# A nanobody against an Aliidiomarina anti-sigma factor antagonist

The nanobody covers a largely helical surface of an anti-sigma factor antagonist from Aliidiomarina, where hydrophobic and small polar side chains lie beside a basic patch. All structures and binding outcomes here come from computation, and none has been measured.

Target sequence, possibly a single domain: MSLTTEYANEGKQFIIHVSGRFDFSRVQEFRKSYDGMKESVRQVVIDFRKTEYIDSSGLGMLLNMRKSLGVDGRSYYLINCTASVRKVLDISRFDKLFVID

Starting nanobody: QVQLVESGGGVVQPGRSLRLSCAASGSISEILVSGWYRQAPGKQRELVASIFSDDDDTNYADSVKGRFTISRDNSKNTMYLQMNSLKPEDTAVYYCYALVILDYSDDGFNVEMYWGQGTQVTVSS

Numbering is sequential along each chain. Initially, CDR3 reaches from target Ser56 to Lys67 and also meets Ile91 and Ser92, while CDR2 faces target Arg93, Lys96 and Leu97. Each variant edits the baseline, meaning the best nanobody so far, and is compared with it.

## Leu99→Thr

With Leu99→Thr in CDR3, the nanobody is predicted to bind more tightly. Leucine packs against target Leu59 and Ser92; threonine gives up Leu59 but keeps Ser92 and hydrogen-bonds to it. Pairing a hydroxyl with this polar residue may help in this background. Thr99 enters the baseline.

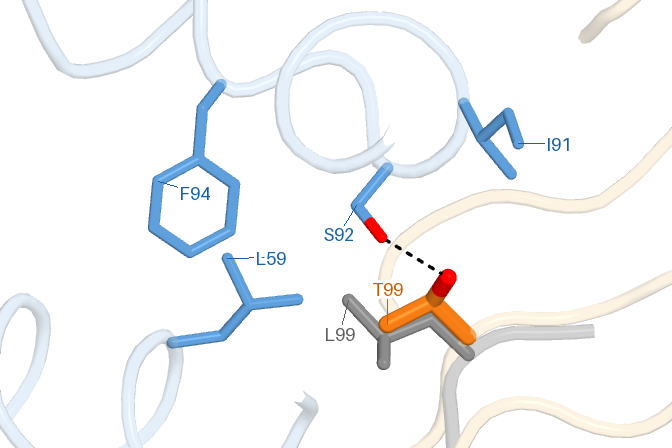
Leu99→Thr beside target Leu59, Ile91, Ser92 and Phe94, with the old side chain gray, the new one orange and target residues blue. Dashes in these pictures mark polar contacts in a single prediction; the text follows the consensus of the predictions, so the two can differ.

## Ser50→Lys

Ser50→Lys in CDR2 is expected to reduce affinity sharply. Serine only grazes target Arg93, and the variant cannot be placed reliably. A long, positive side chain may crowd and repel the arginine. Ser50 stays.

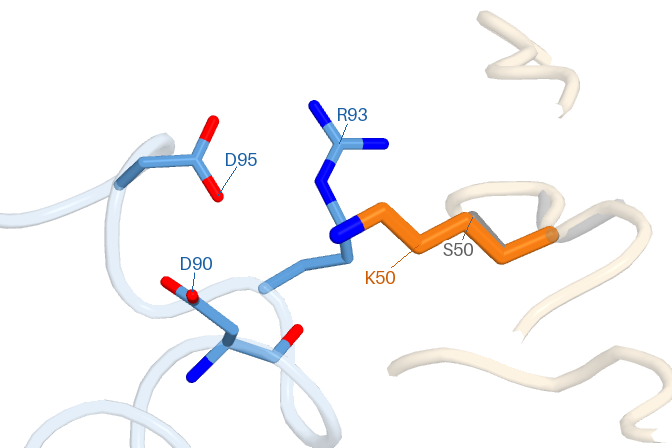
Ser50→Lys laid onto the baseline pose, near target Asp90, Arg93 and Asp95.

## Asp57→Glu

Asp57→Glu, also in CDR2, leaves predicted binding greatly reduced. Aspartate forms salt bridges with target Arg93 and Lys96, whereas glutamate yields no dependable complex. The charge is the same, so the extra methylene may misplace the carboxylate. Asp57 is retained.

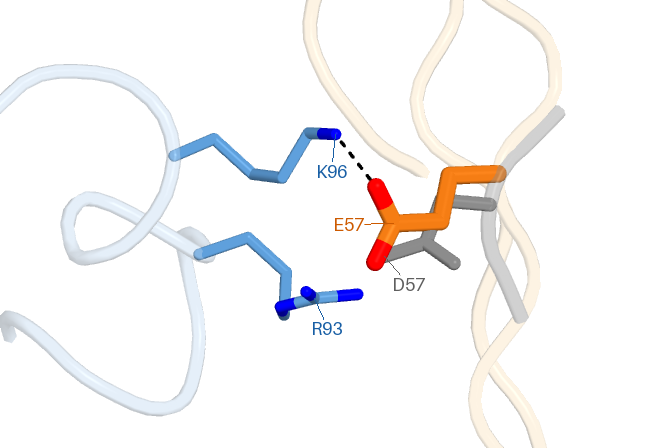
Asp57→Glu with target Arg93 and Lys96.

## Gly108→Tyr and Val111→Leu

Together, Gly108→Tyr and Val111→Leu in CDR3 are expected to enhance affinity. Glycine scarcely meets the target, but tyrosine packs on its Phe24 and Met61. Leu111 keeps valine's contacts with target Ser56 and Leu59, including the backbone hydrogen bond to Ser56, and trades Gly60 for Leu63. Binder Asp106 gains a backbone hydrogen bond to target Asn64.

Covering more hydrophobic surface is a plausible explanation, though the two contributions cannot be separated. Both edits join Thr99 in the baseline.

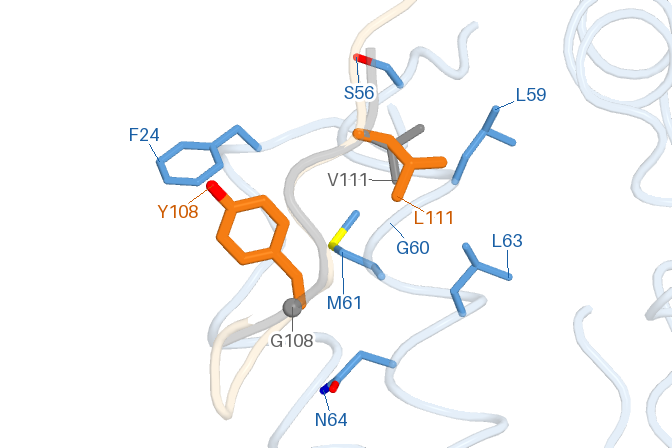
Gly108→Tyr and Val111→Leu among target Phe24, Ser56, Leu59, Met61, Leu63 and Asn64.

## Tyr108→Asp

The Tyr108→Asp variant is predicted to bind more weakly. Aspartate finds a salt bridge with target Arg31 but abandons Phe24 and Met61. Binder Asp106 and Asp107 lose their backbone hydrogen bonds to target Asn64, as does binder Phe109 to Gly60. The ring seems to help seat the whole loop, and Tyr108 remains.

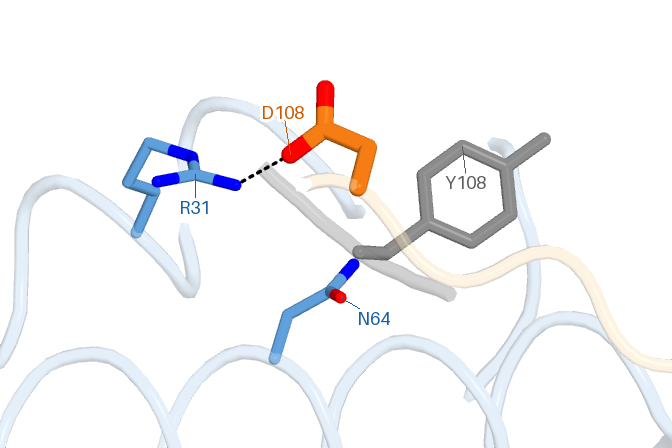
Tyr108→Asp near target Arg31 and Asn64, with the old binder laid onto the new pose.

## Val33→Met and Phe109→Ser

Predicted binding falls steeply with Val33→Met in CDR1 and Phe109→Ser in CDR3. Valine rests on target Ser92 and Arg93, and phenylalanine covers Gly60, Leu63, Asn64 and Lys67. No convincing arrangement emerges for the variant. Crowding by methionine or loss of the ring could be responsible, and neither edit is kept.

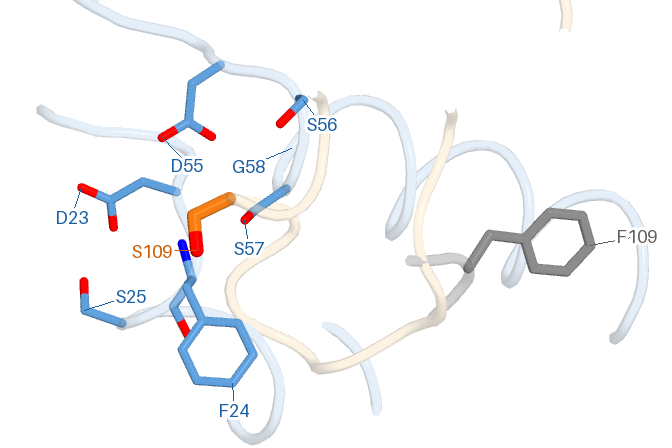
Phe109→Ser laid onto the baseline pose, with target Asp23 to Ser25 and Asp55 to Gly58.

## Val33→Tyr and Phe52→Trp

Combining Val33→Tyr with Phe52→Trp in CDR2 is expected to reduce affinity greatly. Tyr33 still touches target Ser92 and Arg93, and Trp52 still covers Arg93, Lys96 and Leu97. However, binder Asp57 loses its Arg93 salt bridge and binder Tyr97 its hydrogen bond to the target's Ile91 backbone. The added bulk may displace these polar pairs. Both edits are dropped.

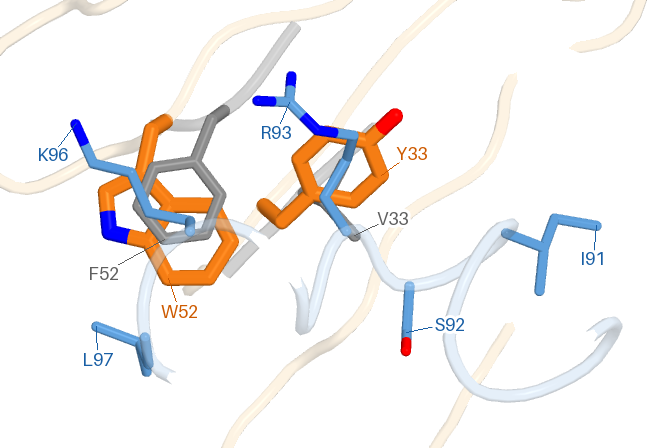
Val33→Tyr and Phe52→Trp against target Ile91, Ser92, Arg93, Lys96 and Leu97.

## Phe52→Ser and Asp107→Gly

A nanobody carrying Phe52→Ser and the CDR3 edit Asp107→Gly is predicted to bind far more weakly. Its placement is uncertain. Serine presumably cannot replace the ring on target Arg93, Lys96 and Leu97, while glycine may loosen the backbone that bonds to target Asn64. The baseline stands.

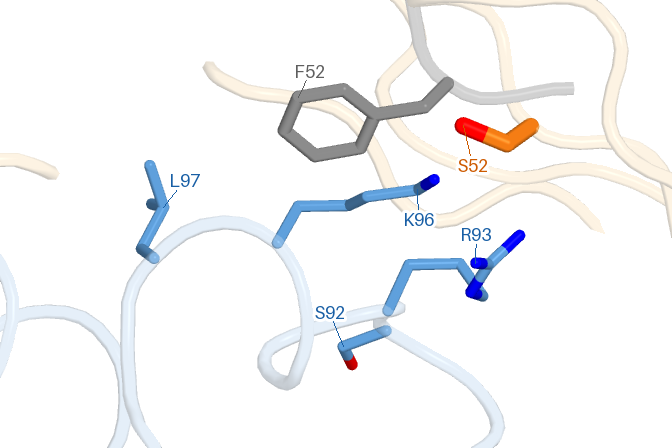
Phe52→Ser with target Ser92, Arg93, Lys96 and Leu97.

## Thr99→Leu

Reverting with Thr99→Leu leaves predicted binding essentially unchanged. Leucine packs on target Ser92 without the hydrogen bond, while binder Ser50 gains packing and binder Asp57 a backbone hydrogen bond with target Arg93. These may compensate, so threonine's advantage appears to depend on context. Thr99 stays.

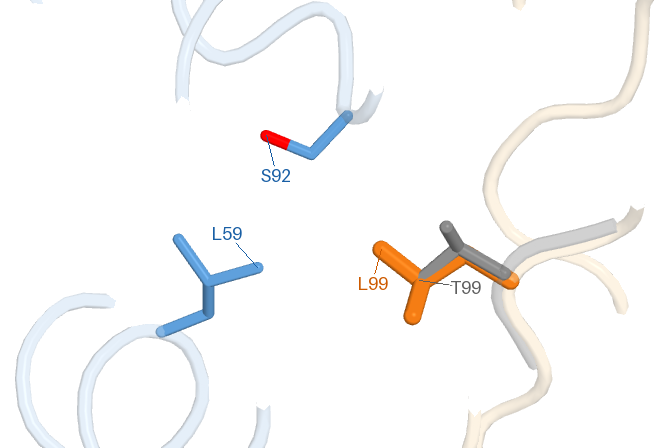
Thr99→Leu beside target Leu59 and Ser92.

## Asn59→Tyr and Ser105→Thr

Predicted binding is reduced by Asn59→Tyr in CDR2 with Ser105→Thr in CDR3. Tyrosine packs on target Arg93, which asparagine only brushes, and position 105 remains marginal to target Asn64. Contacts are also gained elsewhere, so they do not explain the decline. Neither edit is adopted.

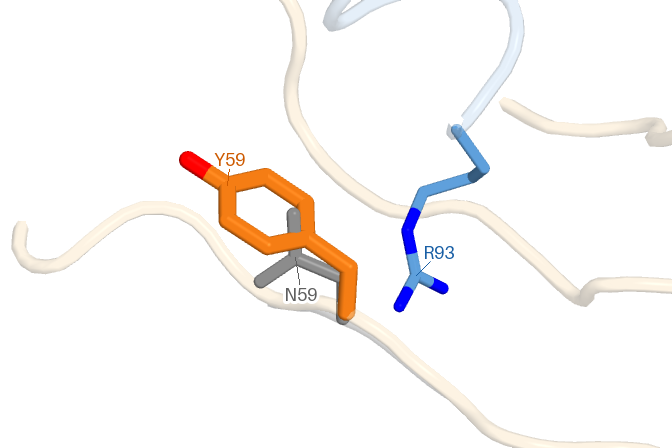
Asn59→Tyr next to target Arg93.

## Val33→Leu and Met113→Leu

Val33→Leu with Met113→Leu in CDR3 is expected to reduce affinity severely. Methionine lies loosely near target Ser56, Leu59, Val88, Ile91 and Ser92, and valine sits on Ser92 and Arg93. The variant has no trustworthy fit, suggesting that shape matters at one or both sites even when hydrophobicity is preserved. Both edits are discarded.

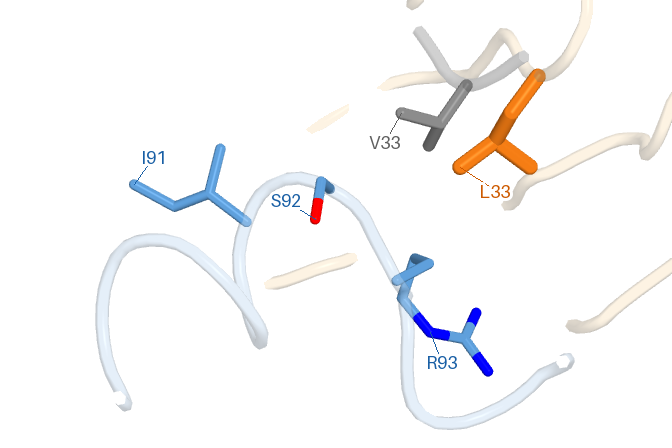
Val33→Leu near target Ile91, Ser92 and Arg93.

## Ser50→Leu and Tyr108→Asn

With Ser50→Leu and Tyr108→Asn, predicted binding is much reduced. No reliable complex is found. Leucine may crowd target Arg93, and asparagine is a small, polar substitute for the ring on target Phe24 and Met61. The baseline is kept.

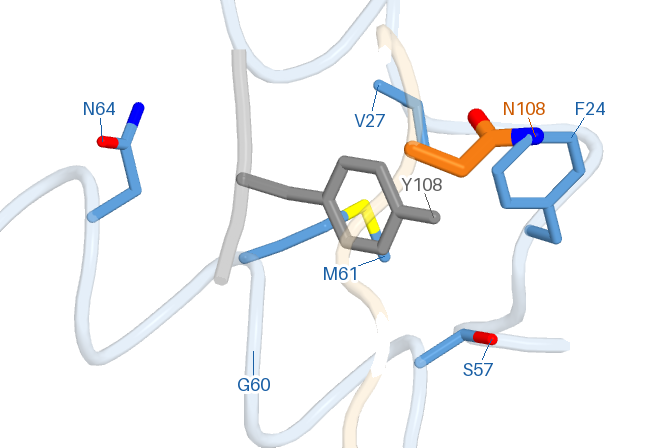
Tyr108→Asn laid onto the baseline pose, near target Phe24, Val27, Ser57, Gly60, Met61 and Asn64.

## Asp55→Gln and Met113→Ser

The pairing of Asp55→Gln in CDR2 with Met113→Ser is predicted to bind much more weakly. The salt bridge from binder Asp55 to target Lys96 disappears, neither new residue holds a consistent contact, and binder Thr99 stops packing on target Ser92. Lost charge, lost hydrophobic filling or both could account for this. Neither edit survives.

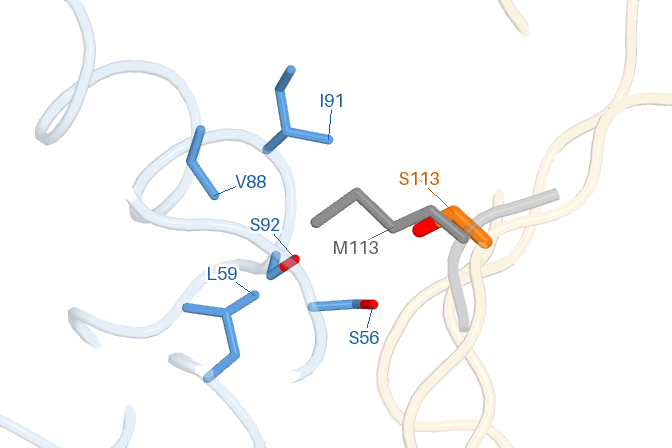
Met113→Ser with target Ser56, Leu59, Val88, Ile91 and Ser92.

## Phe52→Trp

With Phe52→Trp alone, predicted binding is about the same. Tryptophan covers target Arg93, Lys96 and Leu97 just as phenylalanine does. The larger ring is evidently tolerated, which implicates Tyr33, alone or in combination, in the earlier double variant. Phe52 remains.

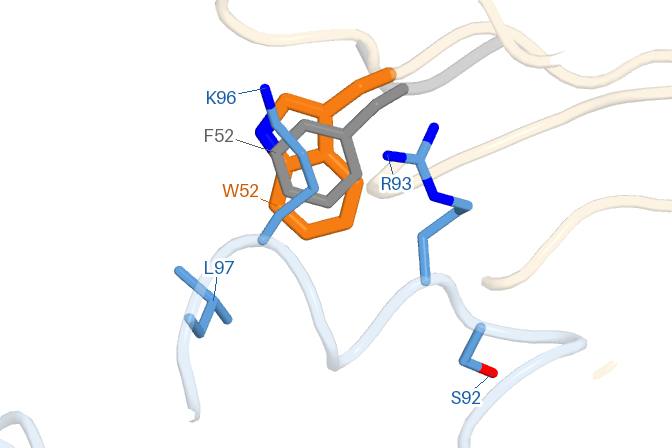
Phe52→Trp against target Ser92, Arg93, Lys96 and Leu97.

## Val33→Ile and Phe109→Met

Val33→Ile plus Phe109→Met is expected to reduce affinity substantially. Isoleucine keeps target Ser92 and Arg93, and methionine keeps Leu63, Asn64 and Lys67, but the packing and backbone hydrogen bond with Gly60 vanish. Binder Asp57 also loses its Arg93 salt bridge, and binder Phe52 leaves target Leu97. Both ends of the interface appear disturbed, and the edits are set aside.

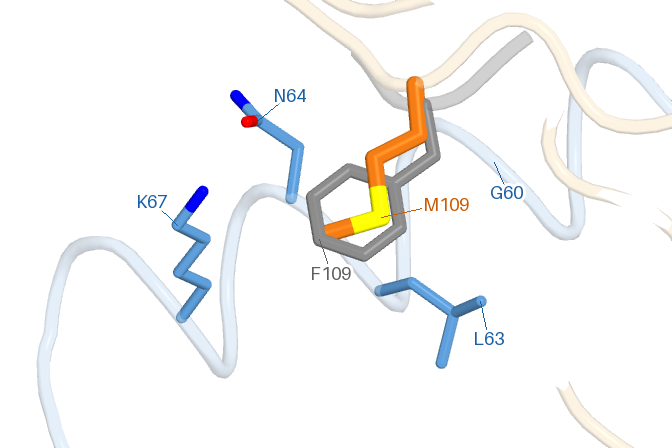
Phe109→Met with target Gly60, Leu63, Asn64 and Lys67.

## Ser50→Trp and Asp57→Gln

Predicted binding drops markedly with Ser50→Trp and Asp57→Gln. The variant's position is unresolved. Glutamine lacks the charge that pairs with target Arg93 and Lys96, and tryptophan probably needs more room than serine leaves beside Arg93. The baseline holds.

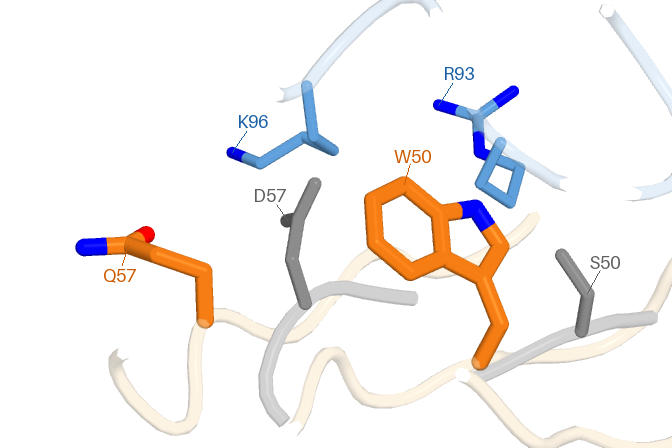
Ser50→Trp and Asp57→Gln near target Arg93 and Lys96.

## Asp55→Tyr and Asn59→Trp

The variant with Asp55→Tyr and Asn59→Trp is predicted to bind far more weakly. It has no credible docking arrangement. The edits remove a salt-bridge partner of target Lys96 and add bulk near Arg93, either of which might be costly. Neither is retained.

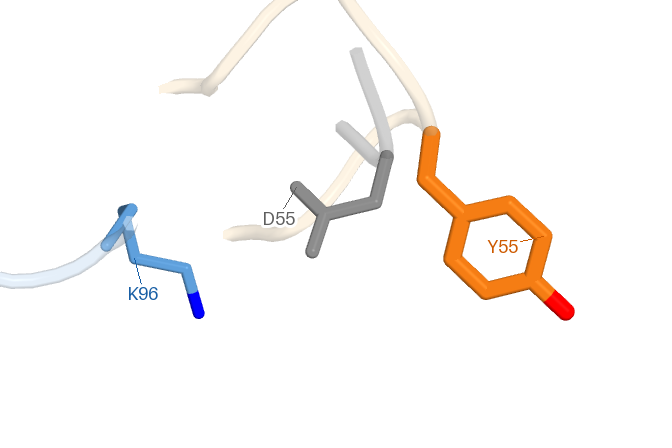
Asp55→Tyr beside target Lys96.

## Phe52→Tyr and Phe109→Tyr

Phe52→Tyr with Phe109→Tyr leaves predicted binding effectively unchanged. Tyr52 keeps target Arg93 and Lys96 but not Leu97. Tyr109 keeps all four packing partners, though not the backbone hydrogen bond to target Gly60. Preserving the rings seems sufficient, but both phenylalanines stay.

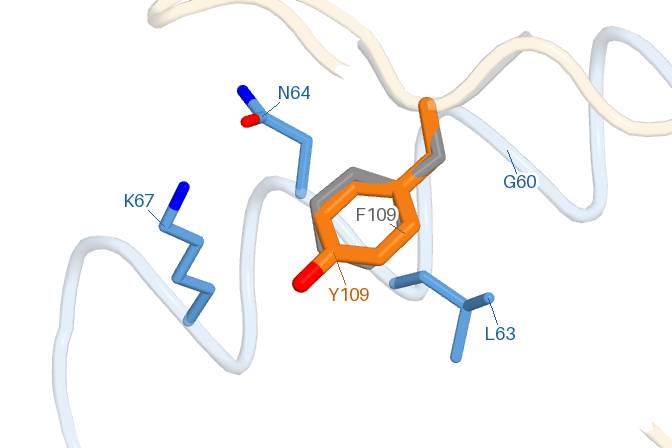
Phe109→Tyr against target Gly60, Leu63, Asn64 and Lys67.

## Asp107→Gly and Tyr108→Leu

Asp107→Gly with Tyr108→Leu is expected to reduce affinity considerably. Leucine leaves target Phe24 and Met61 and merely skims Arg31 and Asn64. The backbone hydrogen bond at position 107 switches from target Asn64 to Lys67, and binder Asp106 loses its bond to Asn64. The loop appears to shift, perhaps through added flexibility or loss of the ring. Neither edit is carried forward.

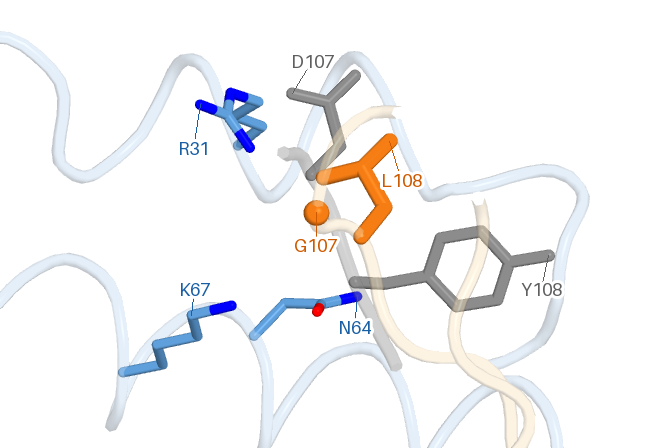
Asp107→Gly and Tyr108→Leu near target Arg31, Asn64 and Lys67, with the old binder laid onto the new pose.

## What the target wants from a binder

The best design carries Leu99→Thr, Gly108→Tyr and Val111→Leu. It is predicted to bind much more tightly than the starting nanobody, with moderate confidence in the modelled interface.

Final sequence: QVQLVESGGGVVQPGRSLRLSCAASGSISEILVSGWYRQAPGKQRELVASIFSDDDDTNYADSVKGRFTISRDNSKNTMYLQMNSLKPEDTAVYYCYATVILDYSDDYFNLEMYWGQGTQVTVSS

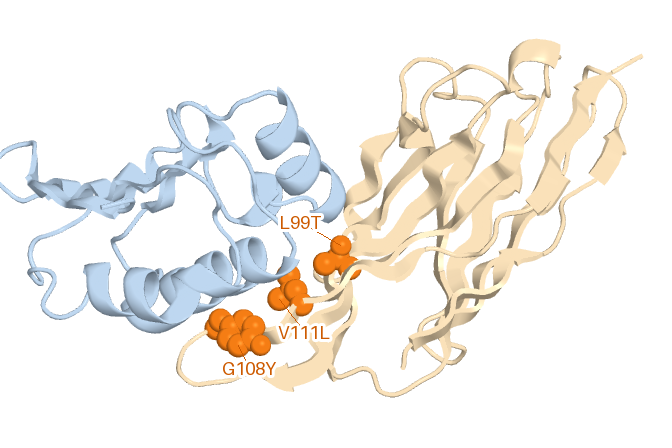
The final complex, with the target pale blue, the binder pale orange and side chains that differ from the start as orange spheres.

Along the helical face, the predictions favor tyrosine at binder position 108 over target Phe24 and Met61, an aromatic ring at 109 over Gly60 and Leu63, and leucine at 111 against Leu59 and Leu63. The backbone at binder positions 106 and 107 bonds to target Asn64. Binder Tyr97 holds target Ile91, while threonine or leucine at 99 meets Ser92.

At the basic patch, they favor aspartates at binder positions 55 and 57 for target Lys96 and Arg93, with an aromatic ring at 52. Even glutamate is a poor substitute at 57.

They disfavor enlarging binder Val33, Ser50 or Asn59, replacing Met113, putting glycine at 107, and removing the rings at 52, 108 or 109. Most of those edits come in pairs, so their individual costs remain uncertain.